Student: The target is an HTH LytTR-type domain-containing protein from Bacteroidales: MKQLLIIQNGSTEMMRLAFDEILYIRSDGNYCVMTLSNGEEIQLWMSLKAITELIDQQMRQQEIVFVRVGKQYVLNLHYISRIDTKKDQLSLWRKELSQKIVLDSISHKALQLLEEGIK

The starting binder is a nanobody: EVQLVESGGGLVQPGRSLTLSCAASGFNDRINIMGWYRQAPGKQRELVALIRLRLILYADSVKGRFTISRDNAKNSIYLQMNSLRPEDTALYYCAKSRRKTINLENPVFDYWGQGTQVTVSS

The two are predicted to dock like this:
């Protein structure tokens, strides 16, 4: 049985998500946007730090790796499809997506470390 | 309660090999990030290698010579050190994090072992 992440989003919304449905999370000021594996985007009324703390508290022995990349991204490692260290870009893909997602504004060093770590 | 115990250090000649082991006990999780650090006299402690599932990172100074591995059933990690050099002489520490999200640029470790000495000399 897949473990679910339980998120109380503000005062009015509760969500239950499988950890493997999370493609990546992007910081957007005082809140963040979670993109699911099907491409759906969910605005979270919490900081990137706060959602990573929820992940730390709730995730048990699952074979899912989340990686903080730079100041503004937390990625599900499984969905990284391309790293381009010349353009400083990272691409994510899952078959449920109609298009690949390209992330920018990632430091060259962060991308080099990530490329080395995932081989 | 929680404990990390290193073993396998010793005195070896340059060019030889050693395997370090670290047994973790008392932890509820078996898959959180673990790693090896080392500290030579008068120097700051430095990351040697880390591992979380299929994610592995090495310090540049040890790439190609050292291999980290993990046995989740034994709650243990290992460091195979080949082609040892005098500059590898240090106290080697095992470390474990309580985090599920890894920051590769600044990894955070919360638990530390006592260390095992590795000395590489003629």

Where do they meet?

Tutor: The site includes the target's strand F66 to R68, the loop before it, and helices carrying D56 and L113 to G117. The nanobody's CDR3 pairs with the strand and reaches both helices, CDR1 meets the loop, and CDR2 spans the loop and the L113 helix. Numbering is sequential along each chain, with no antibody scheme. Every structure and binding outcome here is predicted, and none is measured.

Student: Taking the start as the working design, what does L55R+N103M do?

Tutor: Predicted affinity is far lower. Binder L55 in CDR2 rests against target G117, and binder N103 in CDR3 against target R68, but the mutant cannot be placed reliably. A long, charged arginine may suit the leucine's spot poorly, though either edit could be responsible.

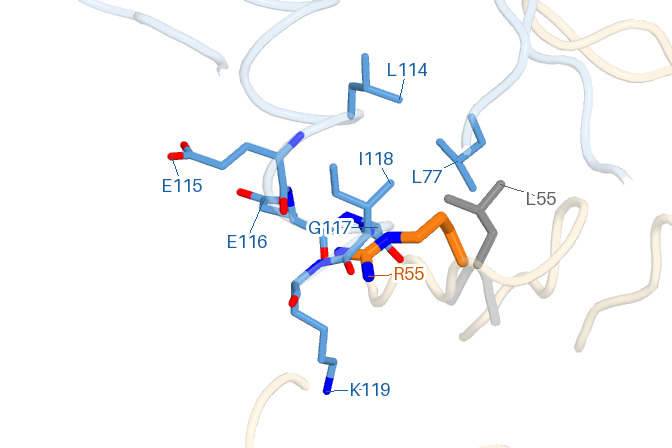
L55R laid onto the earlier pose near target E116, G117 and I118, with the old side chain gray, the new one orange and target residues blue. Each close-up shows one of several predicted models, with close polar atoms joined by dashes; the description keeps to bonds found in a majority of the models.

Student: What about I102W+N103E?

Tutor: It scores below the working design. In CDR3, position 102 keeps its backbone hydrogen bonds to target F66 and R68, and the tryptophan adds contact with target V67. Binder E103 lies against target R68 as the asparagine does. These contacts don't explain the decline.

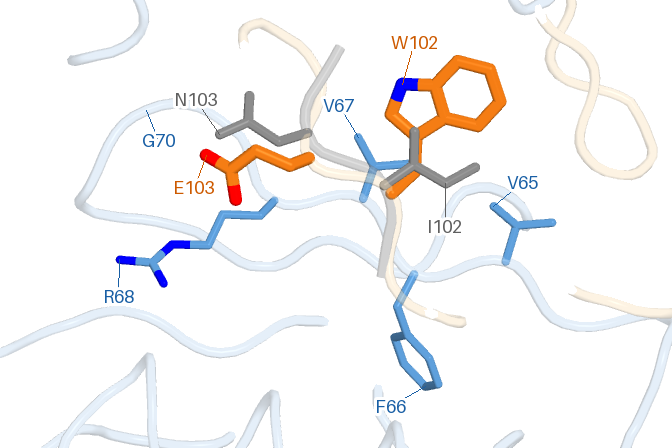
I102W+N103E beside target V65 to R68 and G70.

Student: And R54T+L55E, in CDR2?

Tutor: The modelled interaction gets weaker, and the nanobody sits differently. Binder R54 only grazes target H78 and G117, whereas T54 hydrogen-bonds to the backbone of target R68 and touches L114. Binder position 55 moves from target G117 to R68. A charge replacing the leucine may favor this other arrangement, but the edits aren't separated.

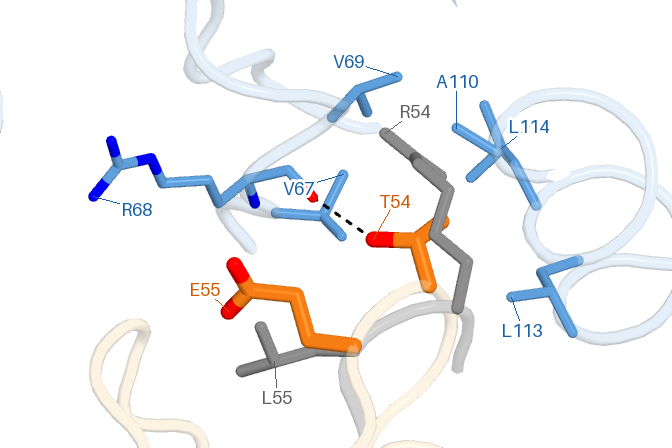
R54T+L55E near target R68 and L114, with the old binder laid onto the new pose.

Student: What does R54S do alone?

Tutor: It is predicted to be harmless. The serine just brushes target G117, and binder K100 gains hydrogen bonds to the target backbone at D56 and M59 with no net benefit. The arginine seems to contribute little, but the edit isn't kept.

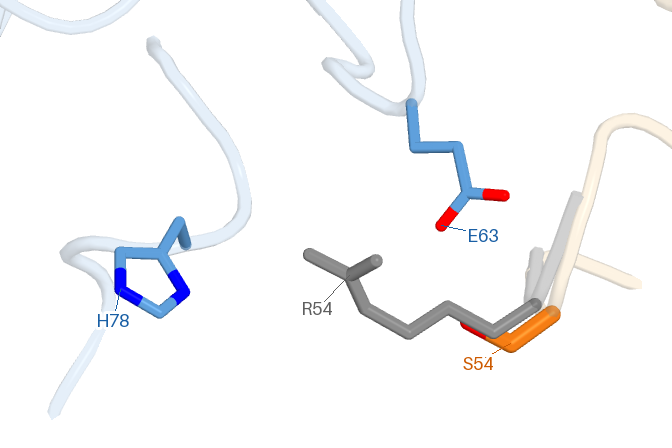
R54S with target E63 and H78.

Student: How does I102M fare?

Tutor: Predicted affinity is lower, although the backbone bonds to target F66 and R68 remain. Isoleucine branches at its beta carbon, which favors an extended strand. The more flexible methionine may hold that shape less well.

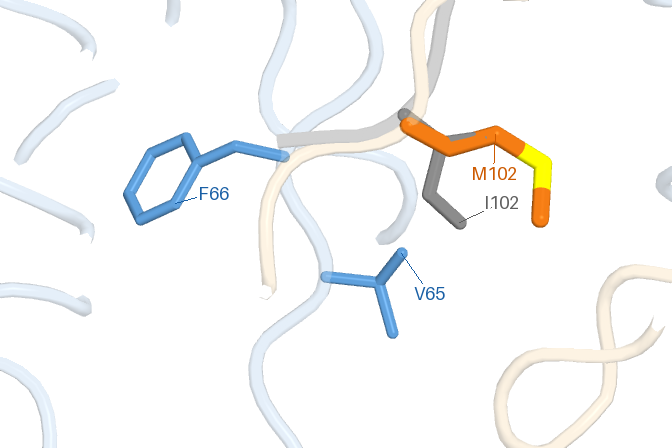
I102M beside target V65 and F66.

Student: And K100L, also in CDR3?

Tutor: It scores level with the working design. Leucine keeps the backbone hydrogen bond to target D56 and the contact with M59, while binder D29 and R30 pick up contacts with target Q62. The lysine's charge appears dispensable, even beside an aspartate.

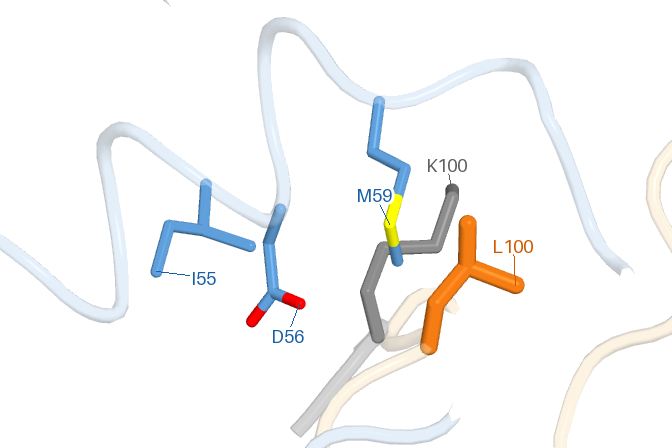
K100L near target I55, D56 and M59.

Student: What happens with R99K+I102Q?

Tutor: The modelled interaction gets much weaker, and no dependable pose emerges. In the working design, binder R99 hardly reaches target D56, while binder I102 pairs with the target strand. That makes the polar, flexible glutamine the likelier cause, though this mutant cannot show it.

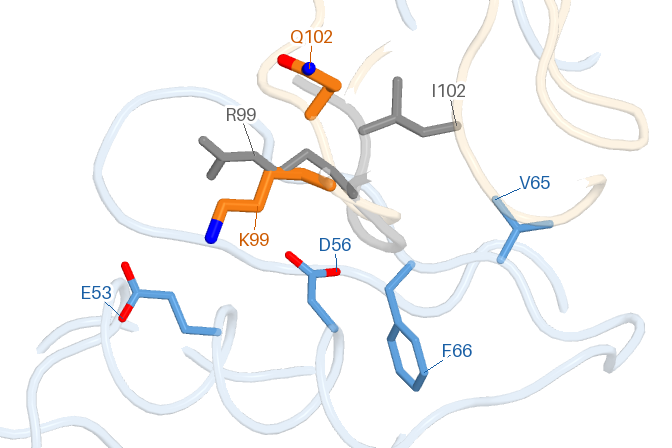
R99K+I102Q with target E53, D56, V65 and F66.

Student: What about L104K?

Tutor: That edit is predicted to be very harmful. Binder L104 in CDR3 nestles among target V67, L113 and L114, a hydrophobic patch between strand and helix. With lysine, the nanobody has no convincing placement, probably because burying a charge there is costly.

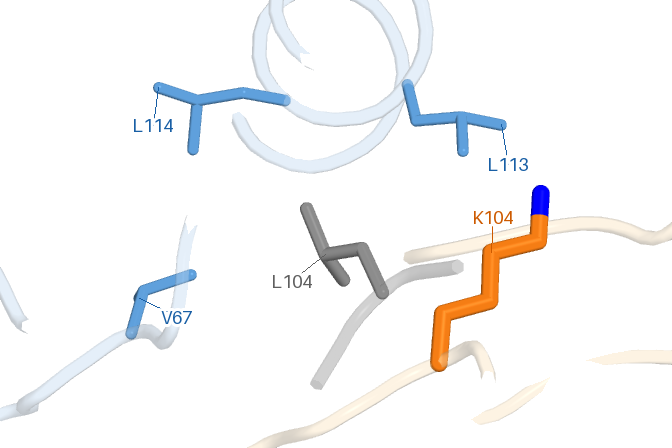
L104K with target V67, L113 and L114.

Student: And K100V+T101W?

Tutor: Predicted affinity is about the same. Binder V100 keeps the backbone bond to target D56 and touches I55 and M59. Binder T101 lies against target F66, V67, R68 and V74; the tryptophan trades V67 and V74 for T52 and D56. There seems to be room for a large ring, without any net gain for the pair.

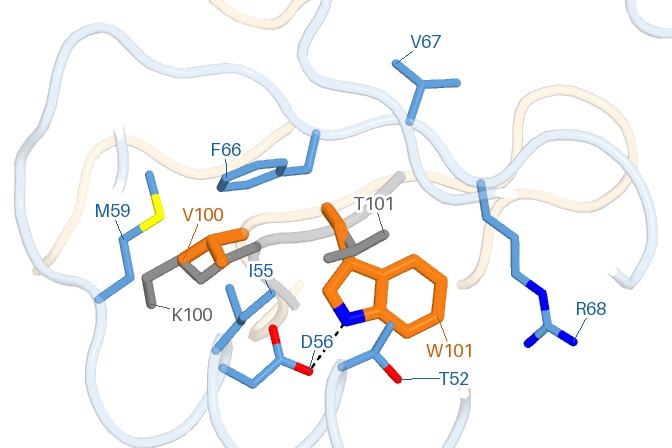
K100V+T101W among target T52, I55, D56, M59 and F66 to R68.

Student: How about K100Q+T101N at the same positions?

Tutor: This mutant scores below the working design. Binder Q100 preserves the lysine's contacts. Binder N101 adds a hydrogen bond to target D56 but loses V67, R68 and V74, which suggests that a polar bond doesn't repay the lost packing in this largely hydrophobic spot.

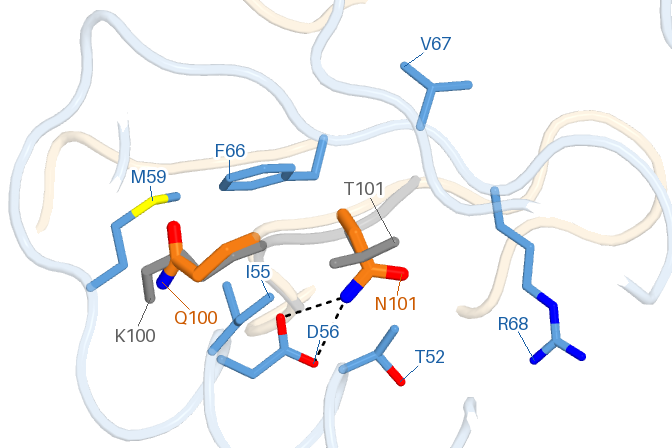
K100Q+T101N near target D56, M59 and F66 to R68.

Student: What does R30T+L55D do?

Tutor: Predicted affinity is far lower, with no trustworthy pose. Binder R30 in CDR1 only skims target Q61, whereas binder L55 sits against target G117. Every mutant with a charge at binder position 55 loses ground, which points to the aspartate, although each carries a second edit.

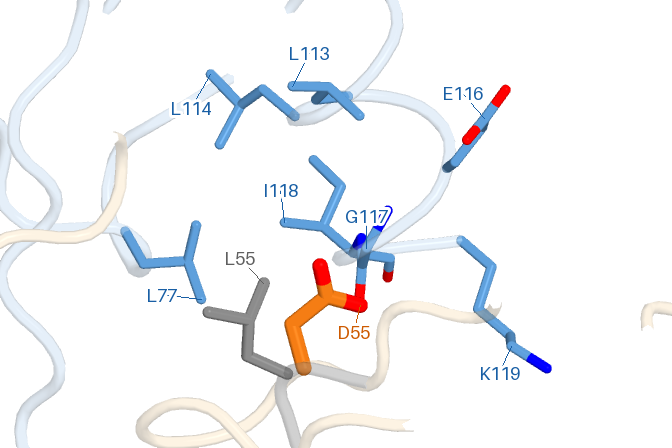
L55D laid onto the earlier pose near target L114, G117 and I118.

Student: And I31F, in CDR1?

Tutor: The modelled interaction gets stronger, and this mutant replaces the start as the working design. Phenylalanine keeps the isoleucine's contacts with target Q61 and Q62 and extends to E63, so its broad ring plausibly covers more of the loop. Binder D29 also gains a hydrogen bond to the backbone of target Q61, while binder T101 loses its bond to target D56.

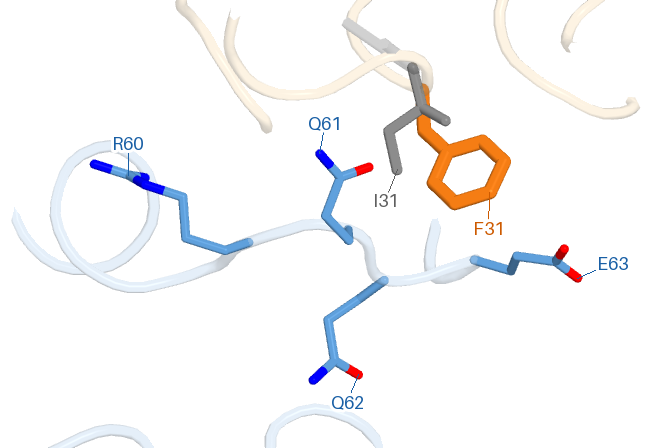
I31F beside target R60, Q61, Q62 and E63.

Student: With F31 in place, what about T101V+E105D?

Tutor: The pair is predicted to be helpful, and both edits are carried forward. Valine swaps threonine's hydroxyl for a methyl, reaches target I55 instead of V74, and regains the backbone bond to D56. Binder E105 leans on target A110 and L113, whereas the shorter D105 hydrogen-bonds to the backbone of target G70. Binder D60, in the framework, also gains a salt bridge to target K109. Either the more hydrophobic side chain or the relocated acid could account for the gain.

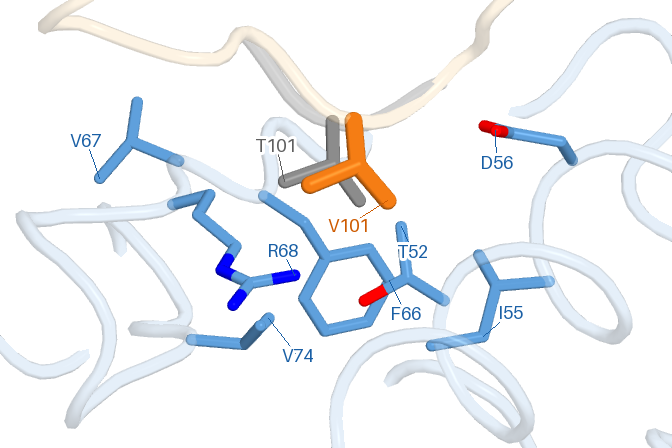
T101V among target T52, I55, D56, F66 to R68 and V74.

Student: How does L57D fare?

Tutor: It scores far below the working design and is dropped. Binder L57 in CDR2 lies against target L113, while aspartate finds no lasting partner. The pose shifts, and binder R52 loses its hydrogen bonds to the target backbone at Q62 and I64. The leucine pair probably helps hold CDR2 in place.

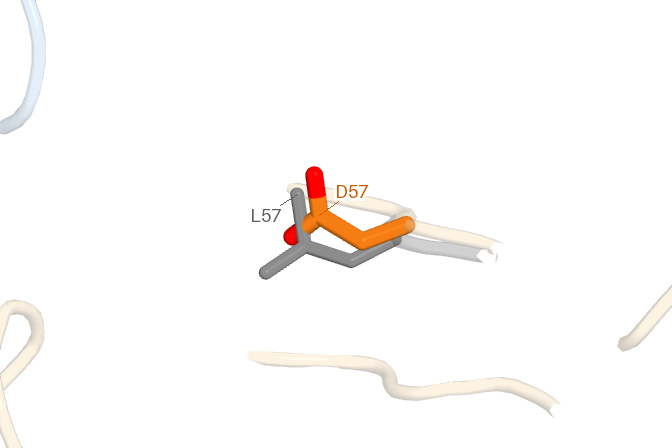
L57D with the old binder laid onto the new pose and no target residue close enough to draw.

Student: And R54P+I102V?

Tutor: Predicted affinity is higher, so both edits join the working design. Binder P54 settles against target L77, which the arginine only grazes. Binder V102 keeps the backbone bonds to target F66 and R68. Binder L104 gains contact with target A110 and L113, though binder L53 and L55 lose contacts with the target loop. Proline may stiffen CDR2, and valine retains the beta branch that methionine, tryptophan and glutamine lack, but neither edit can be credited alone.

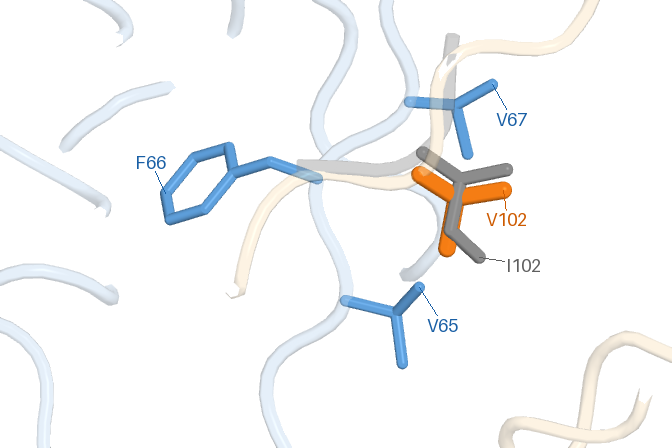
I102V beside target V65, F66 and V67.

Student: Which design comes out best overall?

Tutor: The one carrying I31F+R54P+T101V+I102V+E105D, whose predicted affinity is far higher than the start's: EVQLVESGGGLVQPGRSLTLSCAASGFNDRFNIMGWYRQAPGKQRELVALIRLPLILYADSVKGRFTISRDNAKNSIYLQMNSLRPEDTALYYCAKSRRKVVNLDNPVFDYWGQGTQVTVSS

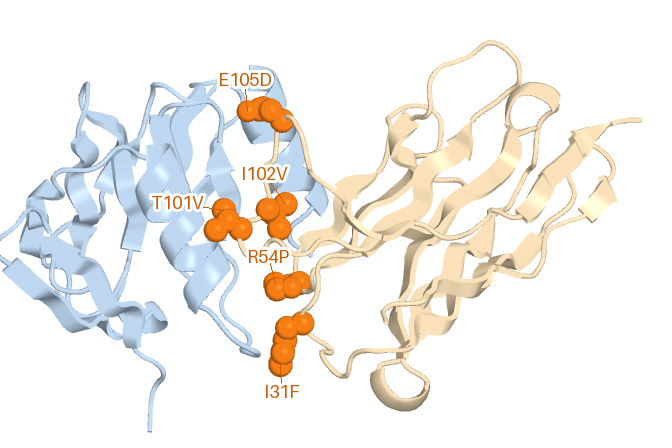
The whole final complex, with the target pale blue, the binder pale orange and side chains that differ from the start as orange spheres.

Student: So what does this target want from a binder?

Tutor: The predictions favor a CDR3 that pairs backbone to backbone with target F66 and R68, with a beta-branched residue at binder position 102. On either side, they favor nonpolar packing: binder V101 near target I55 and F66, and binder L104 against target V67, L113 and L114. Binder D105, favored together with V101, adds a polar contact, while position 100 tolerates lysine, leucine or valine.

In CDR1, they favor phenylalanine at 31 against the target loop. In CDR2, they favor leucines at 55 and 57 against the target helix, with binder R52 bonding to the target loop's backbone. Position 54 needs no arginine and accommodates proline.

They argue against charges at binder positions 57 and 104, and probably 55, against losing the beta branch at 102, and probably against trading packing for a polar bond at 101.